Shaping a nanobody against a DUF4304 domain

A lone aspartate supplied the only charged side chain in the site considered here, a patch of strand, helix and loop on a DUF4304 domain-containing protein from the Patescibacteria group. All structures and changes in binding below were computed, and none was measured.

The target sequence was: MSLTKKAKDQLIKALFGKASVPRGLFEISQYFKNYGVINFKYEKGENGEIIAISTNFRYGSIITSGTDKYQLDKNIKDAILTSFDIPSSFAKEASIQKIGDKKGKYALA

The starting nanobody was: QLQLVESGGGLVQAGGSMRLSCAASRNVAGYQMGWHRQAPGKQRELVAKIGGPSMIFADSVKGRFTISRDNTKNTVYLQMNSLKVEDTAVYYCAAREPGASEPYWGQGTQVTVSS

Here is the predicted structure of the unmutated complex.
């Protein structure tokens, strides 16, 4: 285990008080600290769905869809959790929020 | 316990196409499914994931690879187009149960892209 991994594991314990919390919670926090918000562009799908595509995610491309803006918001948050290997049961701890009206911008609250 | 069996690998010329399949031994509806790859001397890296309506692609394969699943067959597919020599690797299927911290892994299938 690298020294960097030890430091990350200790920070997670300090923030959440438990050794069993997913490493993804630490990694998502560091991601947003280092790189800021994740932006999505929206496109209309062939079946009338709304497709969201990340435009500045540093670890690749996130693509998801929804039938309306509320389902899309939920699915974007779930896709971000998936990108960091965070189980959906830790969605509240991750606290991902939309912060822009016109463009999909997502960050930690 | 869950077993994952990859198939479809082999030798292909650069610019060609290949489709990988990963069959699960039991129902994996609701699981996050994906493909990772490991080239000689390199770390295993994400290629693509699929979970619900969402897909994640590594930038190195975006626009060239697609991922899909057939839940009635408990199978996930990786369609690889416009293959490059740098796509040469062992490709591993992964399946993550909802709420689990670690995925199940297949044994891998070799993909070799020749120029």
């Amino acid at each position: 285990m690298s020294l960097t991994k030890k430091a990350k594991d200790q920070l997670i314990k300090a923030l959440f008080g438990k050794a069993s919390v997913p490493r993804g919670l630490f990694e998502i926090s560091q991601y947003f600290k280092n790189y800021g918000v994740i932006n999505f562009k929206y496109e209309k799908g062939e079946n009338g769905e709304i497709i969201a595509i990340s435009t500045n995610f540093r670890y690749g491309s996130i693509i998801t869809s929804g039938t309306d803006k509320y389902q899309l918001d939920k699915n974007i948050k779930d896709a971000i959790l998936t990108s960091f290997d965070i189980p959906s049961s830790f969605a509240k701890e991750a606290s991902i929020q939309k912060i822009g009206d016109k463009k999909g911008k997502y960050a930690l609250a | 316990q869950l077993q994952l069996v990859e198939s479809g690998g082999g030798l292909v010329q650069a610019g060609g196409s290949m489709r990988l399949s990963c069959a699960a031994s039991r129902n994996v509806a609701g699981y996050q499914m994906g493909w990772h790859r490991q080239a000689p001397g390199k770390q295993r890296e994400l290629v693509a994931k699929i979970g619900g309506p969402s897909m994640i692609f590594a930038d190195s394969v975006k626009g060239r690879f697609t991922i899909s699943r057939d839940n009635t067959k408990n199978t996930v597919y990786l369609q690889m187009n416009s293959l490059k020599v740098e796509d040469t690797a062992v490709y591993y299927c992964a399946a993550r149960e909802p709420g689990a911290s670690e995925p199940y892994w297949g044994q891998g299938t070799q993909v070799t892209v020749s120029s």

Residues were numbered sequentially along each chain, not by an antibody scheme. In the starting model, the binder's CDR2 ran alongside a target strand, with Met55 and Phe57 making backbone hydrogen bonds to target Ile63 and Ser61. Binder Lys49 and Arg96 formed salt bridges with the aspartate, Asp85. Each round was built on, and compared with, the best design so far, called the template.

Round 1 made the swap I56T in CDR2, where the isoleucine rested against Thr82 of the target helix. The predicted verdict was a large loss of binding. No reliable pose emerged, so the new contacts were unknown. Threonine keeps isoleucine's branching but is smaller and carries a hydroxyl, which suggested that the position needed nonpolar bulk.

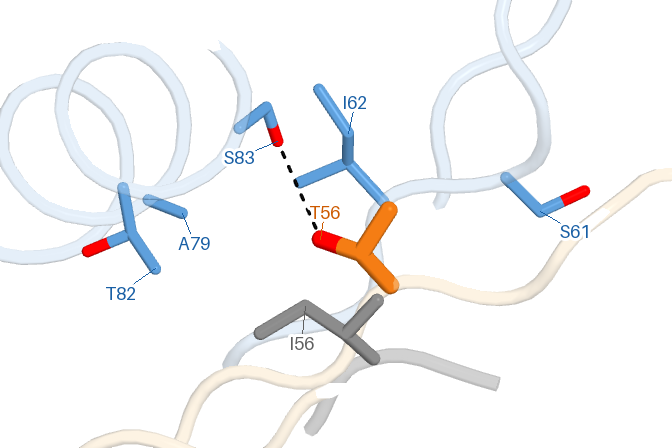
The I56T swap near target Ser61, Ile62, Thr82 and Ser83, with the old side chain gray, the new one orange and target residues blue. Only one of the repeated predictions is pictured each time, with dashes for its possible hydrogen bonds; the discussion ignores those that don't recur across predictions.

Round 2 tried I56N, replacing the same contact with target Thr82. In the modelled complex, this was a strongly affinity-reducing change, and the binder could not be placed with confidence. An amide is costly to bury without hydrogen-bond partners, and it may have found none here.

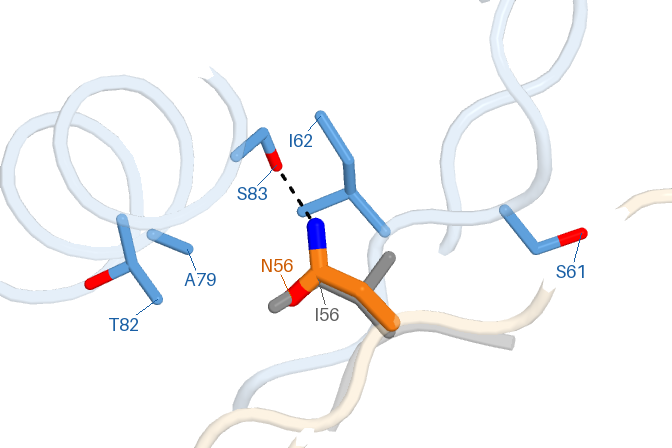
The I56N swap beside target Ile62, Ala79, Thr82 and Ser83.

Round 3 combined I56V and A58V in CDR2, where Ile56 met target Thr82 and Ala58 only grazed target Gly60. Together they lowered predicted affinity. Val56 lay against target Ser83, while Val58 made no lasting contact. The loss was milder than with the polar replacements, consistent with a preference for hydrocarbon at 56, although either swap could have caused it.

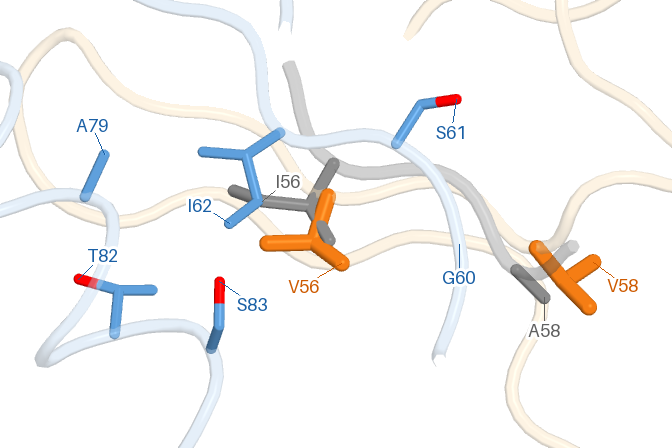
The I56V and A58V swaps with target Gly60, Ser61, Thr82 and Ser83.

Round 4 introduced S54L at a CDR2 serine that hydrogen-bonded to target Thr64 and sat against target Ala79. Predicted binding suffered greatly, and no dependable pose remained. Leucine cannot make the hydroxyl's hydrogen bond, and it was probably too large for this space between strand and helix.

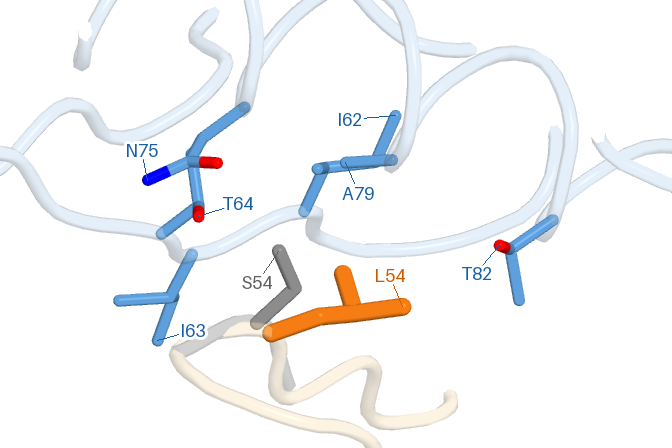
The S54L swap among target Ile62, Thr64, Asn75 and Ala79.

Round 5 paired S54D with R96Y. The serine had contacted target Thr64 and Ala79, and the CDR3 arginine had formed a salt bridge with target Asp85. The variant was predicted to be a far weaker binder than the template, with an uncertain pose. Tyrosine removed a positive partner for Asp85, while aspartate brought charge into a seemingly tight space. Either might have been enough.

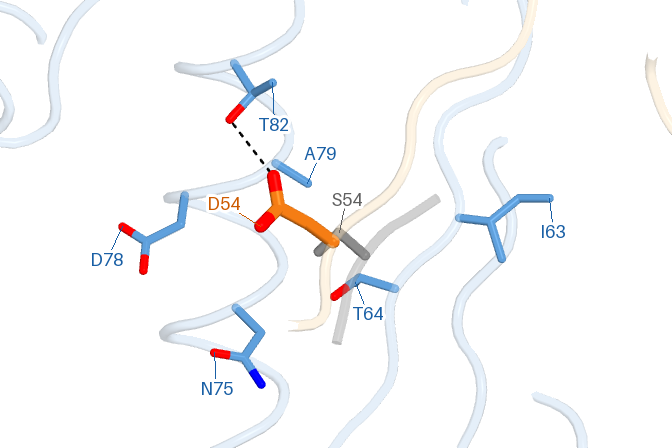
The S54D swap with target Thr64, Asn75, Asp78 and Ala79.

Round 6 joined Q32Y to S54R. In CDR1, Gln32 had leaned on target Thr82 and hydrogen-bonded to it, while binder Ser54 had spanned target Thr64 and Ala79. The computed verdict was a heavy loss, with no trustworthy arrangement of the chains. Crowding by the long arginine was plausible, but the tyrosine's share could not be separated.

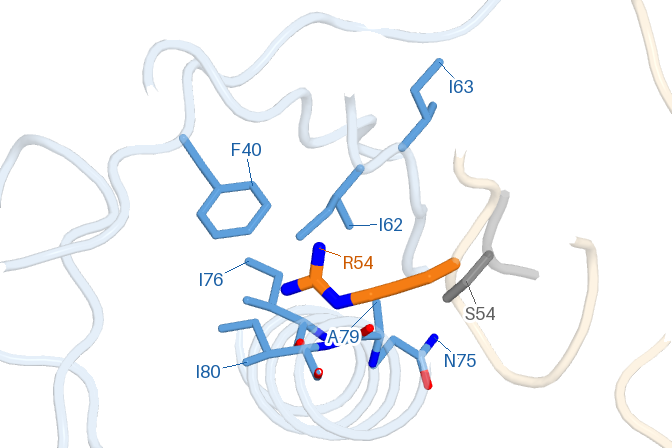
The S54R swap, laid onto the template's pose, near target Phe40, Ile62, Ile76 and Ala79.

Round 7 returned to the isoleucine against target Thr82 with I56S. For the modelled complex, the change sharply reduced affinity and left the pose unresolved. Serine, like threonine and asparagine, offers less nonpolar surface than isoleucine, a likely common cause of their losses.

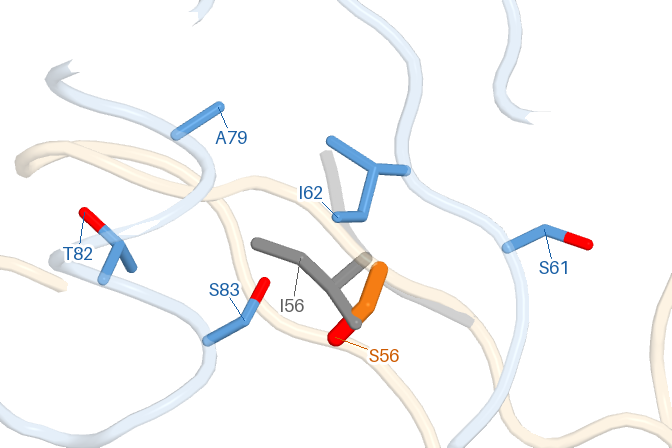
The I56S swap, laid onto the template's pose, beside target Ile62, Thr82 and Ser83.

Round 8 made P53E and R96S, replacing a CDR2 proline that rested on target Asn75 and the arginine paired with target Asp85. The effect was to lower predicted affinity. The binder shifted, with Glu53 still against Asn75 and making a backbone hydrogen bond to target Thr64, while Ser96 scarcely reached Asp85. Binder Ser54 lost its bond to Thr64, and binder Gln32 gained one to the backbone of target Ile86. The missing salt bridge was a likely cause, though removing the proline may also have loosened CDR2.

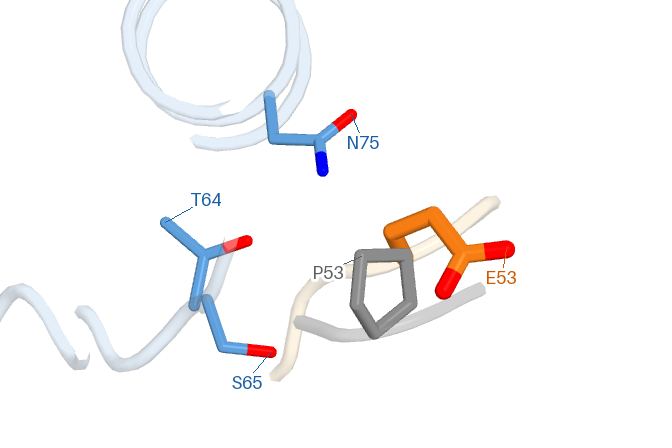
The P53E swap with target Thr64, Ser65 and Asn75.

Round 9 combined S54R, at the serine bonded to target Thr64, with F57H. Binder Phe57 had paired its backbone with target Ser61 and laid its ring on target Ile63. Computed binding suffered severely, and no pose was convincing. Histidine may have covered Ile63 less well, but the result also matched every other variant that gave up Ser54. The starting design remained the template.

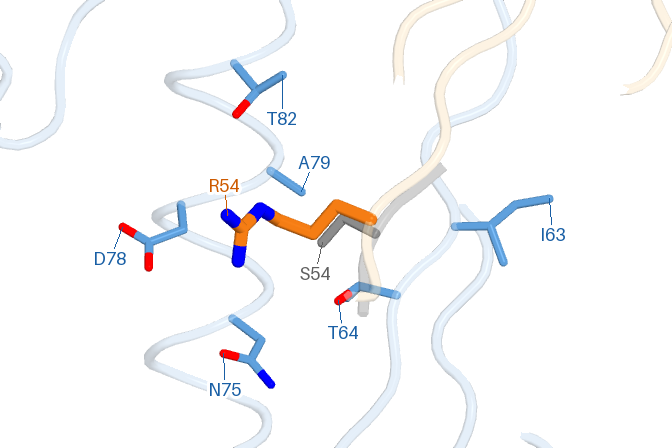
The S54R swap near target Ile63, Thr64, Asp78 and Ala79.

Round 10 made I56L and F57Y, at the CDR2 neighbours that touched target Thr82 and the target strand at Ser61 and Ile63, respectively. This variant was predicted to bind more strongly than the template, and both swaps were carried forward. Leu56 nestled among the target's Phe57, Gly60, Ser61, Ile62 and Ser83. Tyr57 kept the phenylalanine's contacts, while binder Gln32 lost a hydrogen bond to Thr82. Leucine branches farther from the backbone than isoleucine and may have filled the hollow better, although neither swap was tested alone.

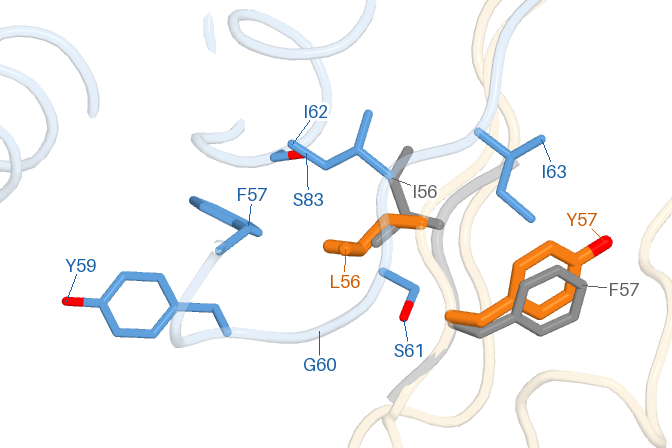
The I56L and F57Y swaps with target Phe57, Gly60, Ser61, Ile62, Ile63 and Ser83.

Round 11 tried P53K at the proline lying against target Asn75. The predicted verdict was neutral, and the proline stayed. Lys53 brushed target Ile63, Thr64, Gln71 and Asn75, and binder Lys49 gained a hydrogen bond to the backbone of target Ser83. The position appeared tolerant, with light contacts perhaps making up for the proline's firmer one.

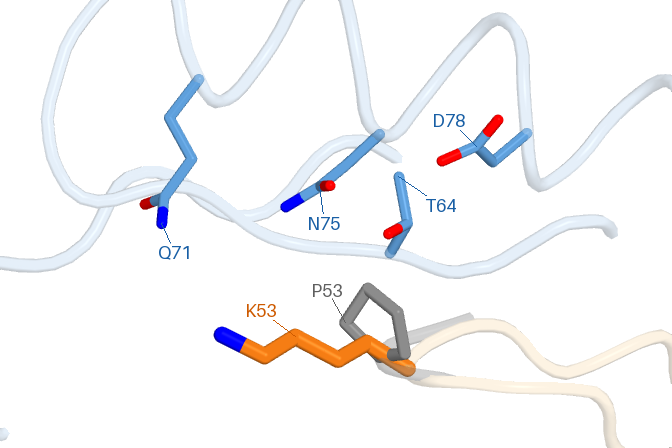
The P53K swap near target Thr64, Gln71, Asn75 and Asp78.

Round 12 made R96K in CDR3, where arginine both lay against target Asp85 and formed a salt bridge with it. In the computed complex, this was an affinity-reducing change. Lys96 made only glancing contact with Asp85, and a new contact between binder Pro98 and target Pro87 did not compensate. Positive charge alone seemed insufficient, probably because the pairing depended on arginine's longer reach and broad guanidinium group.

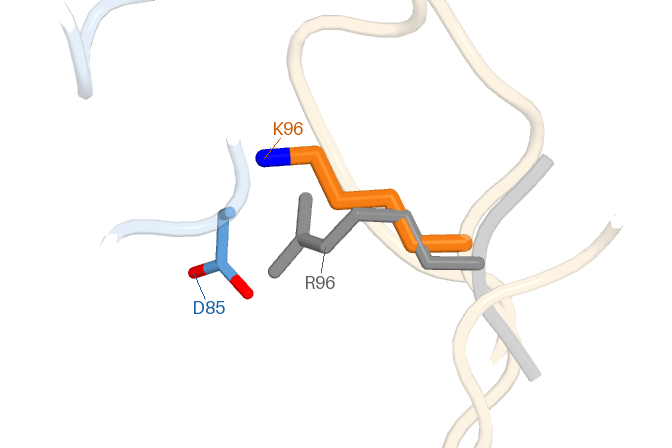
The R96K swap beside target Asp85.

Round 13 introduced L56E at the leucine surrounded by target Phe57, Gly60, Ser61, Ile62 and Ser83. The swap lowered predicted affinity drastically, leaving no credible pose. A carboxylate there would presumably have shed water with no positive charge to balance it, in keeping with the other polar residues tried at 56.

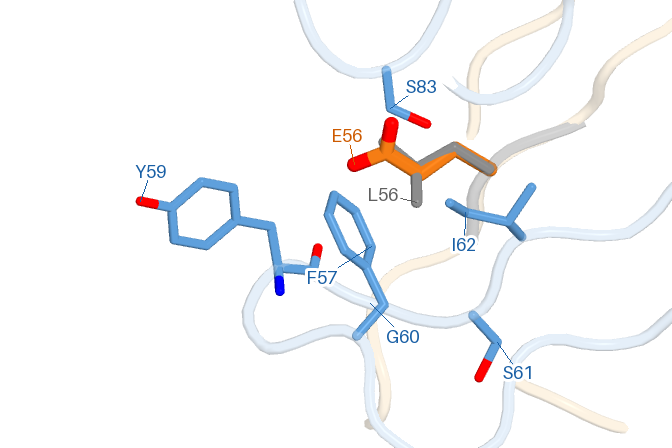
The L56E swap, laid onto the template's pose, among target Phe57, Tyr59, Ile62 and Ser83.

Round 14 paired G99M with S101K in CDR3. Gly99 had just skimmed target Pro87, and Ser101 had no consistent partner. Predicted binding was essentially unaffected, and neither swap was kept. Met99 settled against target Ser20, Val21, Pro22 and Phe90, while Lys101 grazed target Arg23. The contacts did not explain why this added packing brought no gain.

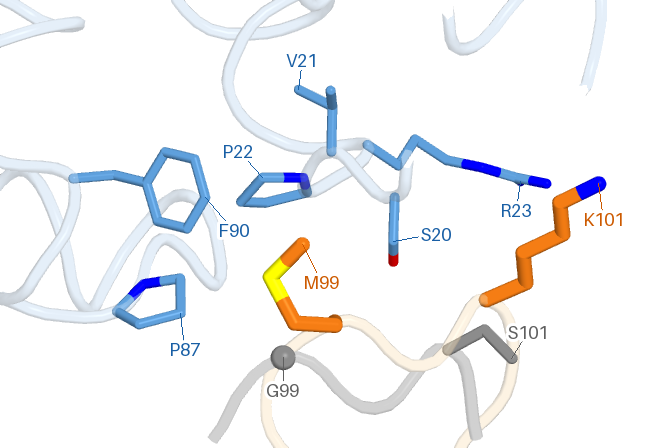
The G99M and S101K swaps with target Val21, Pro22, Arg23, Pro87 and Phe90.

Round 15 made K49H at the CDR2 lysine that formed a salt bridge with target Asp85. The variant was modelled as a much weaker binder than the template. His49 lost the bridge and hardly reached target Thr82, and framework Asp59 of the binder lost its contact with target Gly60. Being shorter and mostly uncharged at neutral pH, histidine was probably a poor partner for the aspartate.

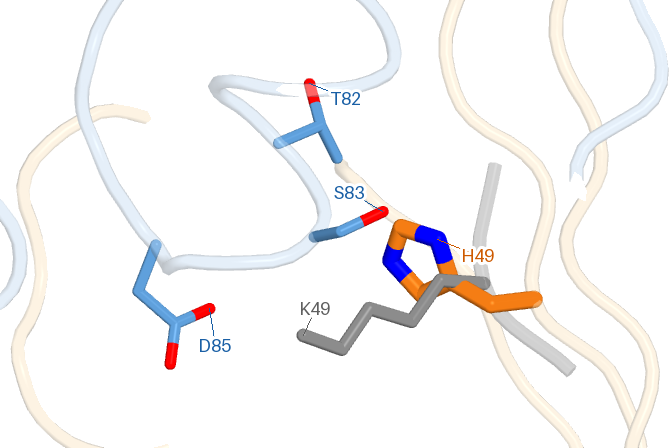
The K49H swap with target Thr82, Ser83 and Asp85.

Round 16 tried Q32T in CDR1, where the template's glutamine lay against target Thr82 and hydrogen-bonded to its backbone. The predicted verdict was a gain, and the swap was kept. Thr32 touched Thr82 only lightly, while binder Lys49 now pressed against that residue. The shorter side chain may have given the lysine room to settle, outweighing the loss of the glutamine's own contacts.

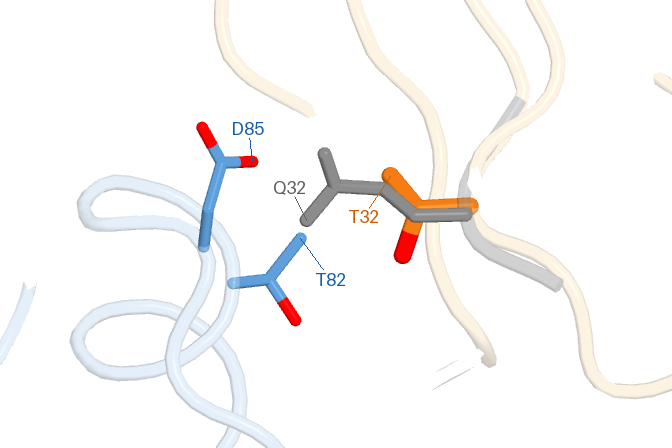
The Q32T swap near target Thr82 and Asp85.

The best design overall carried Q32T, I56L and F57Y. It was predicted to bind far better than the starting nanobody, with a confidently modelled interface.

Its sequence was: QLQLVESGGGLVQAGGSMRLSCAASRNVAGYTMGWHRQAPGKQRELVAKIGGPSMLYADSVKGRFTISRDNTKNTVYLQMNSLKVEDTAVYYCAAREPGASEPYWGQGTQVTVSS

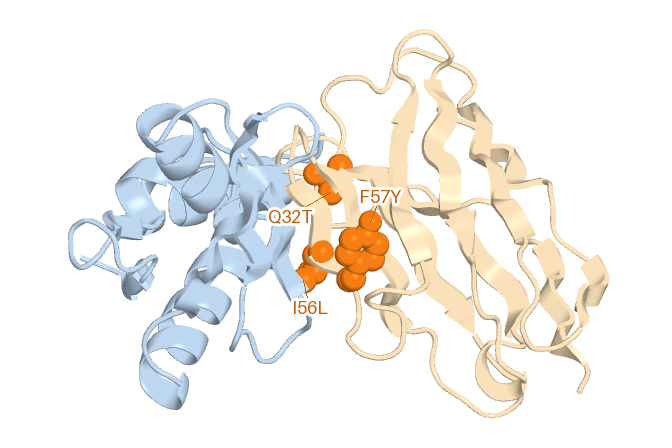
The whole final complex, with the target pale blue, the binder pale orange and the side chains changed by Q32T, I56L and F57Y as orange spheres.

The predictions favored a binder whose CDR2 paired with the target strand, through backbone bonds from positions 55 and 57 to target Ile63 and Ser61, with methionine and an aromatic ring covering Ile63. Binder Asp59 and Lys62 added hydrogen bonds to Ser61 from the framework. Position 56 called for nonpolar bulk, best supplied by leucine alongside Tyr57, and position 54 for a small serine bonded to target Thr64. Target Asp85 was best met by lysine at 49 and arginine at 96, with a compact threonine nearby at 32.

The changes to avoid, by the same predictions, were polar or charged residues at binder position 56, larger residues at 54, and replacement of either partner of Asp85, even by another positive side chain. Lysine at 53 and extra bulk at 99 and 101 were tolerated but brought no predicted benefit.